Substitutions in a minibinder against a bacterial MBL fold hydrolase

The binder covers a surface of a bacterial MBL fold hydrolase that runs from a strand near the N terminus, across loops bearing charged and nonpolar side chains, to helices near the C terminus. It is a 90-residue minibinder that meets this surface with three helices and the long loop after helix 1. All structures and binding changes described here are computed from modelled interfaces, and none is measured.

Target sequence: MQLVFEQIRTGGDRNFGYLLADRDAKQAVLIDPSYTPETLVARAAEQHLRVTYIINTHGHQDHINGNDKAVELTGAPVAGHPALPTPVDVPLRDGQELTVGAVRLRFMHVPGHAADHLVVYEPSYELLITGDLLFVGKIGGTSTEVDARTEWDSLQRLLKAVPDSATVWPGHDYGVRPSSTVGIERKTNPFLLCPDENAFVRLKAEWPEFKKQHGLK

Starting binder sequence: MKISKEQIKEIIDIFDDADKEYEELKKKKKAFGVKPEKDKEPSEAPDFDIDVEPNPKTAKELLKELQDAGLGVYGTYNLLKEVYKEEENK

Predicted complex (target, then binder):
């Protein structure tokens, strides 16, 4: 089996969408085909790949706003958490799997940033598509302290479930690199360097003011 | 912030190892059909006061403090490389 996996800038505030396919089976999925879904669809068409699912990591508008156009162009069903604020044809819950030809995708429910948030893990190539839970050098924003504690729990569950060699593919290009590994993030990401939940919650609460104070973006 | 020359080196080594790991993995993944977006240009280091003096904390604790201070991974790395280079020239 020959993998296709492309990270594509889609628009918005540095949004990434993803094309993932089994080249031999000629089957693909689009993940968060936001803003300019025709870009991802064109990449699939150029490689003679049929899109079998449109997958959303979570229901924020900047991730789902291309779904209608992507459905129009491909005819593919939308897969995601049943709480998404858009029609879901294929509900995905914690621990469920989808296949793309011979490629197996595993989903984990990781609430905190959004109640409907899933990460997508491909175990053969160790690709972890994190949406807005984990970025390179940063973490997903949360609205309340309760949500921040929920995000901490979700991160701990994720970090136990995947190897340090897993590559991290975020929903936004917010970091110094377009991707990373879990191992790199454990050593360098300030939010993963937190020793406990309280430190994590405190860092998130203080983060906006610190960035403003030091002229950081 | 007070950081010894040795502590600066330890932190730089963490980032050097991370860069090496990333580049090797990128080559390996590209061979498997993985196509990341282009890397961005490095940002400039933020203004942040470093005093090269002994500190009883570990390099890991100091890295945590620099990250908590919001320097970010690349800002921390570039700043400390500049400070370390200056200290080697003394």
């Amino acid at each position: 089996m020959q993998l296709v996996f492309e990270q594509i800038r889609t628009g918005g505030d540095r949004n990434f969408g993803y094309l993932l396919a089994d080249r031999d089976a000629k089957q693909a999925v689009l993940i968060d085909p936001s803003y300019t879904p025709e870009t991802l669809v064109a990449r699939a068409a150029e490689q003679h790949l049929r899109v079998t699912y449109i997958i959303n990591t979570h229901g924020h508008q900047d991730h789902i706003n291309g779904n209608d156009k992507a459905v129009e162009l491909t005819g593919a069903p939308v897969a995601g958490h049943p709480a998404l604020p858009t029609p879901v044809d294929v509900p995905l819950r914690d621990g469920q799997e989808l296949t793309v030809g011979a490629v197996r995708l595993r989903f984990m429910h990781v609430p905190g940033h959004a109640a409907d948030h899933l990460v997508v893990y491909e175990p053969s190539y160790e690709l972890l598509i994190t949406g807005d839970l984990l970025f390179v050098g940063k973490i997903g924003g949360t609205s309340t302290e309760v949500d921040a504690r929920t995000e901490w729990d979700s991160l701990q569950r994720l970090l136990k479930a995947v190897p340090d060699s897993a590559t991290v593919w975020p929903g936004h290009d917010y970091g110094v690199r377009p991707s990373s590994t879990v191992g790199i993030e454990r050593k360098t990401n300030p939010f993963l360097l937190c020793p406990d939940e309280n430190a994590f919650v405190r860092l998130k609460a203080e983060w906006p003011e610190f960035k403003k104070q030091h002229g950081l973006k | 912030m007070k950081i010894s020359k040795e502590q600066i080196k330890e932190i730089i080594d963490i980032f050097d190892d991370a860069d090496k790991e990333y580049e090797e993995l990128k080559k390996k993944k590209k061979a498997f059909g993985v196509k990341p977006e282009k890397d961005k240009e490095p940002s400039e280091a933020p203004d942040f006061d470093i005093d090269v003096e002994p500190n009883p904390k570990t390099a890991k604790e100091l890295l945590k403090e620099l990250q908590d201070a919001g320097l970010g991974v690349y800002g921390t790395y570039n700043l400390l490389k500049e400070v370390y280079k200056e200290e080697e020239n003394k």

Each design is made from the incumbent, the best binder so far, and compared with it. Substitutions always refer to the binder.

If L63D is introduced, binding is predicted to weaken. In the starting binder, L63 on helix 2 rests against target L193. The variant cannot be placed reliably, so its contacts are unknown, but a charged carboxylate is probably a poor partner for that nonpolar leucine.

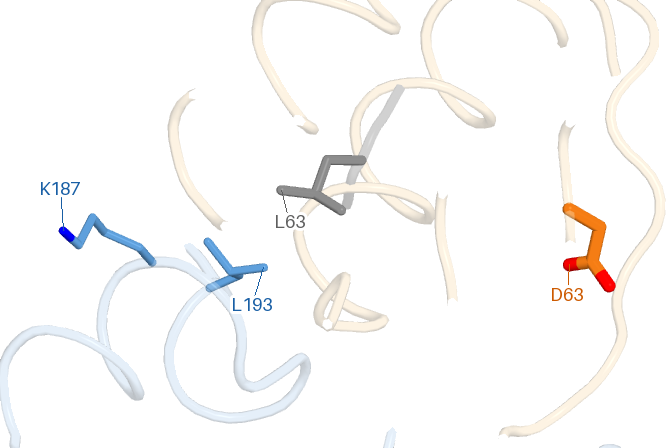
L63D laid onto the earlier design's pose, with the old side chain in gray, the new one in orange and target K187 and L193 in blue. Each close-up shows one of several predicted models, with close polar atoms joined by dashes; some don't hold up in repeat predictions, and the text doesn't count them.

Introduce F15L/L63I and the result is a decline in predicted binding. Binder F15 on helix 1 originally meets target T188, and L63 meets target L193. Both replacements remain nonpolar, which suggests a problem of size or shape, but the bound arrangement is uncertain and neither substitution can be blamed alone.

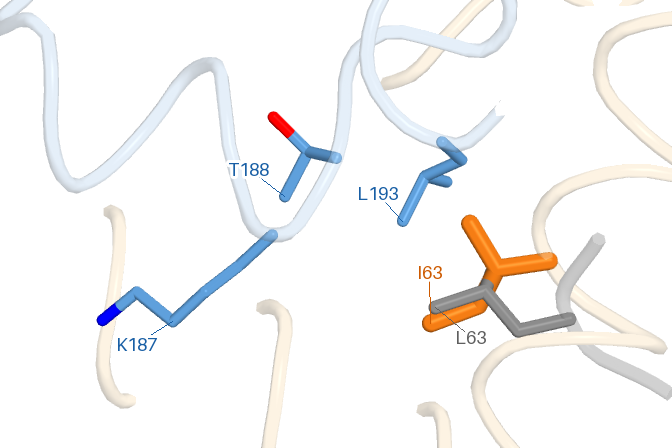
L63I with target K187, T188 and L193.

Variant E37K has much lower predicted affinity than the incumbent. Binder E37, in the long loop, lies against target Q7, I8 and F16, hydrogen-bonds to Q7 through its own backbone, and also bonds to the backbone of target R9. No dependable pose emerges for the variant. A lysine side chain cannot accept a hydrogen bond as glutamate does, which may unsettle this anchor.

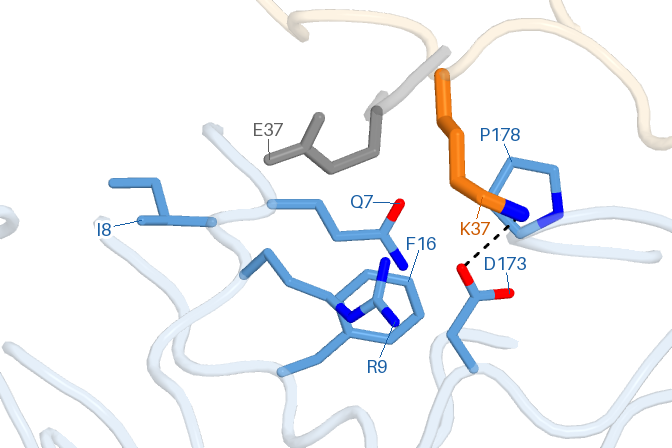
E37K with target Q7, I8, R9 and F16.

If E37P/A69S is introduced, binding is expected to weaken. Proline has neither the carboxylate nor the backbone NH of glutamate, and it restricts the loop, so it may disturb the contacts with target Q7 and R9. Binder A69 on helix 2 only grazes target H214. The variant's placement is uncertain, and the two effects cannot be separated.

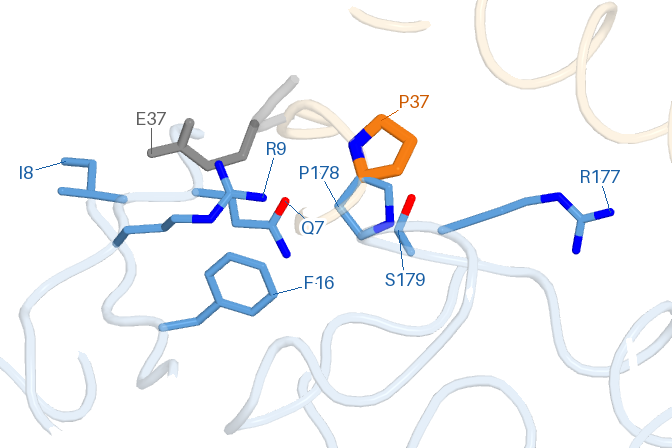
E37P laid onto the earlier design's pose, with target Q7, I8, R9 and F16.

Introducing G70Y brings a decline in modelled binding. Binder G70 sits in the loop between helices 2 and 3, just brushing target L216. The turn may need the flexibility of glycine or lack room for a ring, though without a trustworthy pose both ideas remain conjecture.

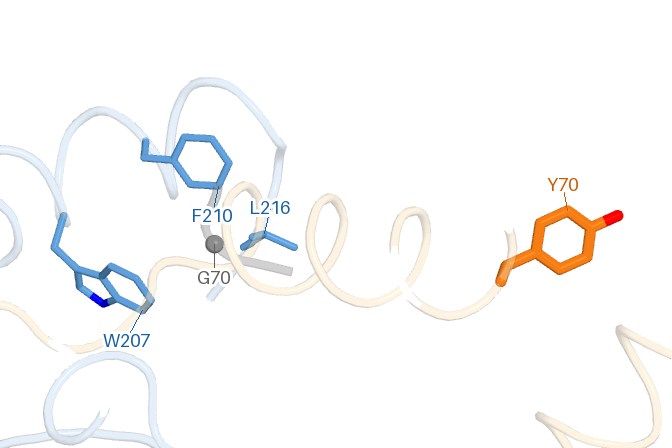
G70Y laid onto the earlier design's pose, with target W207, F210 and L216.

Variant K29N shows increased predicted affinity and replaces the starting binder as the incumbent. Binder K29, late in helix 1, hydrogen-bonds to the backbone of target Y125 and leans on target T167. The shorter, neutral asparagine only skims target W169, and binder L25 loses contact with target T181. These contacts do not explain the gain.

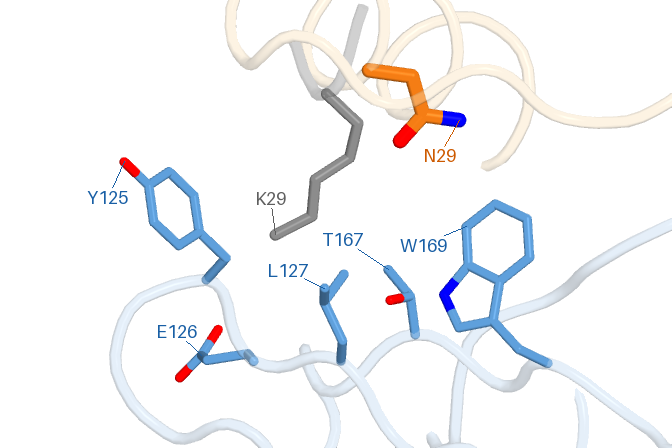
K29N with target Y125, T167 and W169.

If K40M is introduced, binding is predicted to weaken. Binder K40, in the long loop, forms a salt bridge with target D173 and hydrogen bonds to the backbones of target D173 and G175. Methionine has similar reach but no charged amino group, and makes only glancing contact there. The backbone bond between binder G33 and target F5 also disappears. The site appears to need the charge and hydrogen bonding of lysine.

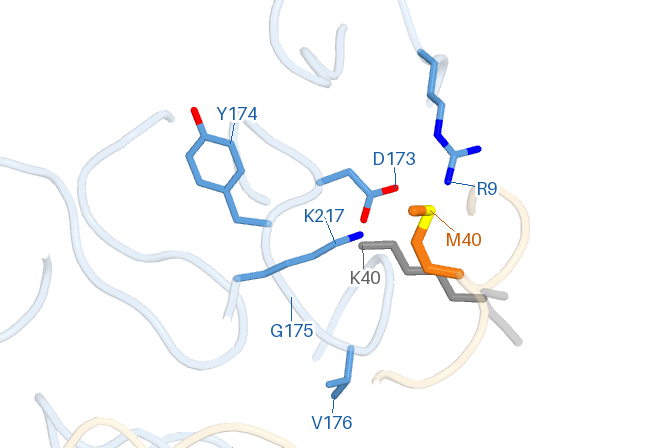
K40M with target R9, D173, G175 and V176.

Introduce A18Y and predicted binding falls sharply. Binder A18 on helix 1 fits against target I184, whereas tyrosine merely brushes target K187. Binder I14, F15 and L63 also lose their respective contacts with target K187, T188 and L193. The ring is probably too large for this close approach and pushes the helices away from the target.

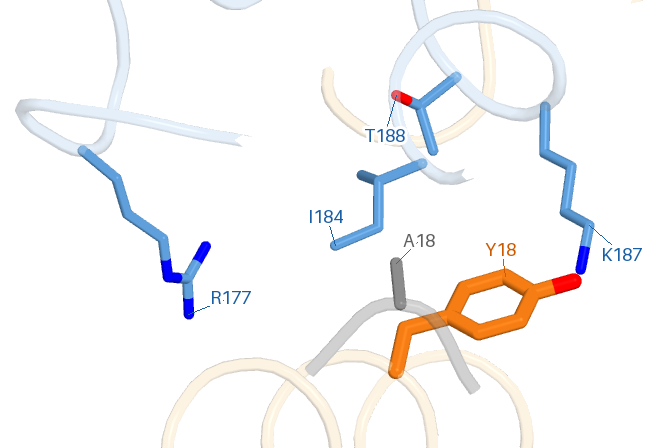
A18Y with target I184, K187 and T188.

Variant L63F roughly matches the incumbent in predicted affinity and is not kept. Phenylalanine preserves the contact with target L193, although binder Q67 loses a hydrogen bond to the backbone of target T188. Taken with L63D, this suggests that the position needs a nonpolar side chain but gains nothing from extra bulk.

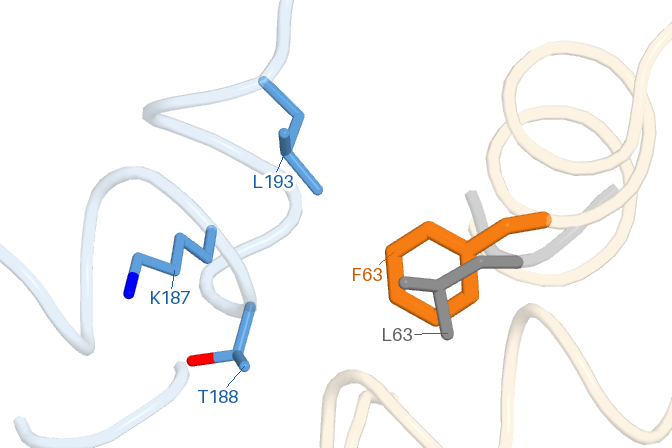
L63F with target K187, T188 and L193.

If Y74V is introduced, binding is expected to stay about the same. Binder Y74 on helix 3 touches target V176 and R177 and hydrogen-bonds to the arginine. Valine keeps only the V176 contact, so the link from this position to R177 seems to add little. The incumbent retains its tyrosine.

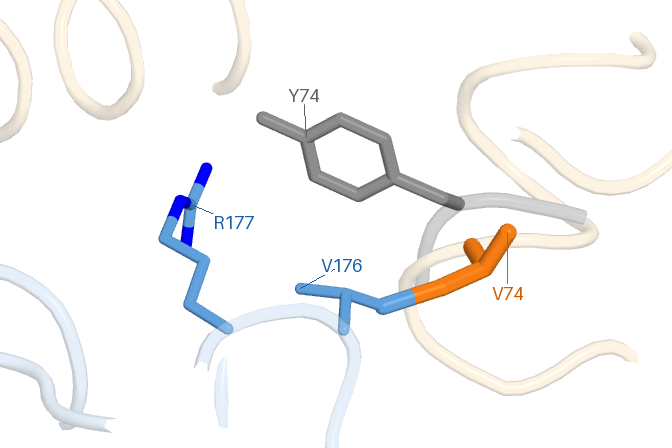
Y74V with target V176 and R177.

Introducing V73Y gives an improvement in computed binding, and the substitution is carried forward with K29N. Binder V73 on helix 3 reaches only target T188. Tyrosine keeps that contact, extends over target V176 and R177, and hydrogen-bonds to R177. Elsewhere, binder L25 gains contact with target S180 and binder K64 with target P190, while the hydrogen bonds from binder G33 to target F5 and binder Y74 to target R177 are lost. A ring with a polar tip plausibly suits this partly nonpolar, partly charged patch.

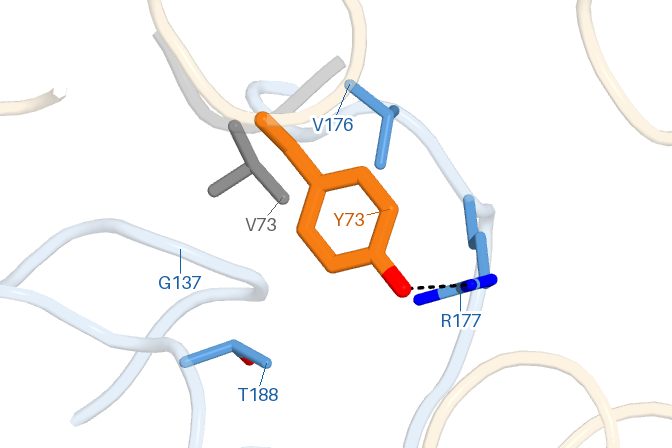
V73Y with target V176, R177 and T188.

Variant D68A has greatly increased predicted affinity and becomes the incumbent. Binder D68 on helix 2 holds a carboxylate against target L203. Alanine instead meets target W207, and binder K64 now reaches L203. The likely benefit is the removal of a charge from a hydrophobic patch, where it would shed water without finding a polar partner.

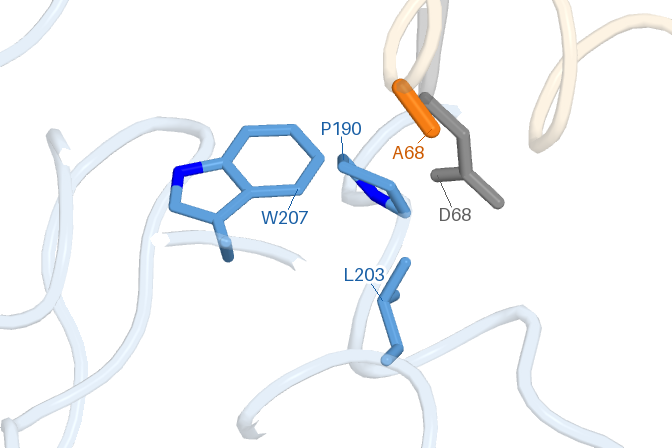
D68A with target P190, L203 and W207.

If D19E/K64I is introduced, binding is predicted to improve, and both substitutions are retained. On helix 1, glutamate keeps the salt bridge that aspartate makes with target R177. On helix 2, isoleucine meets the same target residues as lysine: P190, L193 and L203. Binder Y74 also regains its hydrogen bond to R177. The longer acid may reach the arginine more comfortably, and isoleucine may better match its nonpolar neighbours, but neither is tested alone.

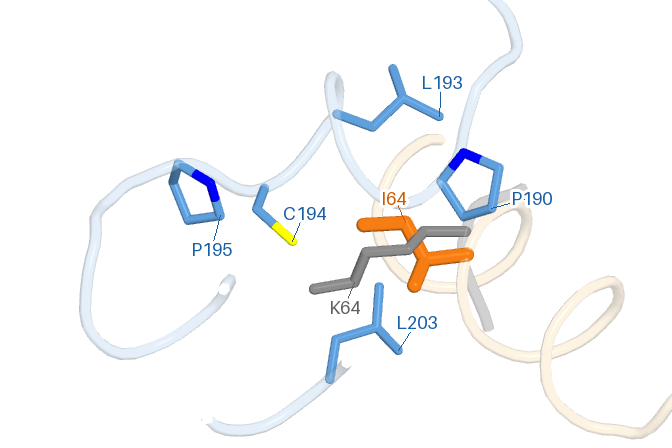
K64I with target P190, L193 and L203.

Introduce F32L and there is no clear shift in predicted binding, so the incumbent stands. At the end of binder helix 1, phenylalanine and leucine both lie against target Y125. Nonpolar contact appears sufficient here, with no need for an aromatic ring.

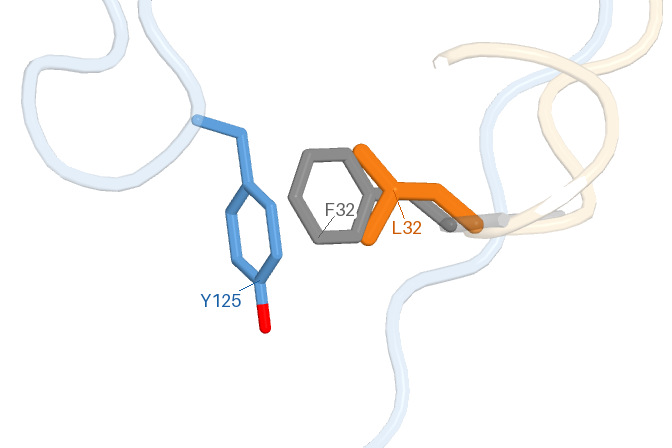
F32L with target Y125.

Variant F15H/E21Q is about level with the incumbent in predicted affinity and is not adopted. Histidine gives up the steady contact of binder F15 with target T188. Glutamine stays against target I184 but loses the salt bridge from binder E21 to target K187. Meanwhile, binder E37 gains contact with target I8, and binder Y74 loses its hydrogen bond to target R177. The lost interactions may be minor, or opposing effects may cancel.

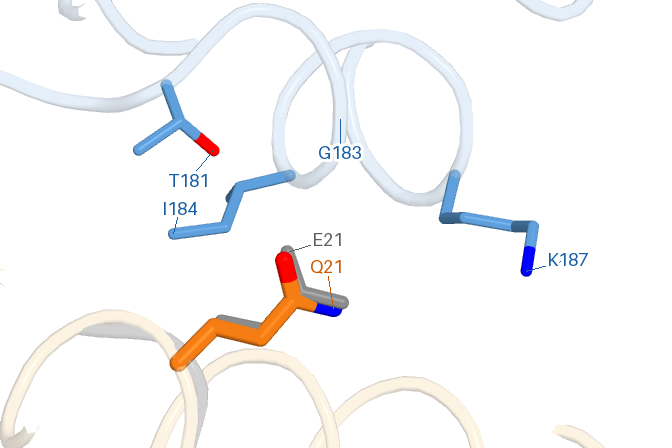
E21Q with target I184 and K187.

If K38E is introduced, binding is expected to remain much the same, and the incumbent is unchanged. Either side chain at this loop position only grazes target P178. Reversing the charge probably matters little because the residue lies at the margin of the interface.

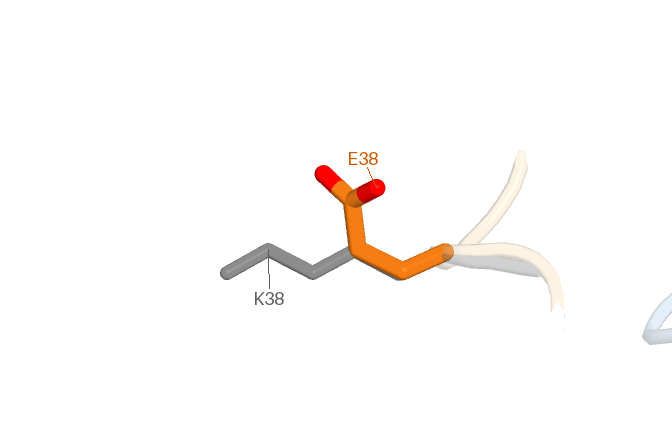
K38E, with no target residue close enough to be drawn.

The best design overall carries D19E/K29N/K64I/D68A/V73Y. It is predicted to bind far better than the starting binder, and its interface is modelled with confidence.

Final binder sequence: MKISKEQIKEIIDIFDDAEKEYEELKKKNKAFGVKPEKDKEPSEAPDFDIDVEPNPKTAKELLIELQAAGLGYYGTYNLLKEVYKEEENK

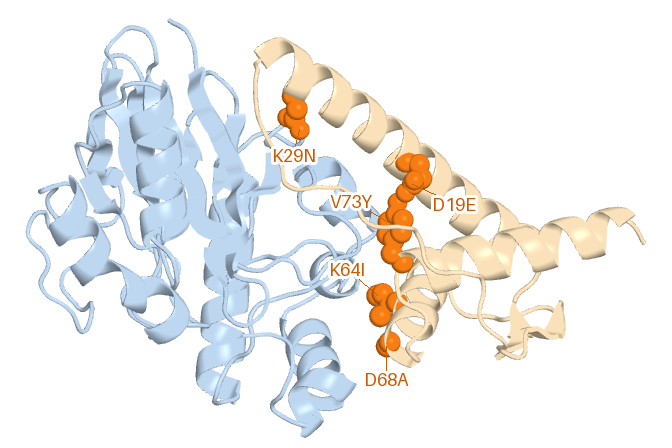
The final complex, with the target in pale blue, the binder in pale orange and the side chains that differ from the start as orange spheres.

Against this target, the predictions favor a nonpolar face on binder helix 2 opposite target P190, L193, L203 and W207. That means alanine rather than aspartate at 68, and leucine or phenylalanine at 63. Isoleucine at 64 is favored together with glutamate at 19 on helix 1, which pairs with target R177. Tyrosine at 73 engages the same arginine while covering target V176 and T188. On helix 1, the predictions also favor a small residue at 18 against target I184 and, for unclear reasons, asparagine over lysine at 29. In the long loop, binder K35 pairs with the backbone of target F5 and Q7, while glutamate is preferred at 37 beside that strand and lysine at 40 beside target D173.

Binder positions 32, 38 and 74 tolerate the substitutions tried, as do 15 and 21 in the F15H/E21Q pair. The predictions argue against aspartate on the hydrophobic face of helix 2, a bulky ring at 18 or 70, charge reversal at 37 and loss of the positive charge at 40, as well as the combinations F15L/L63I and E37P/A69S.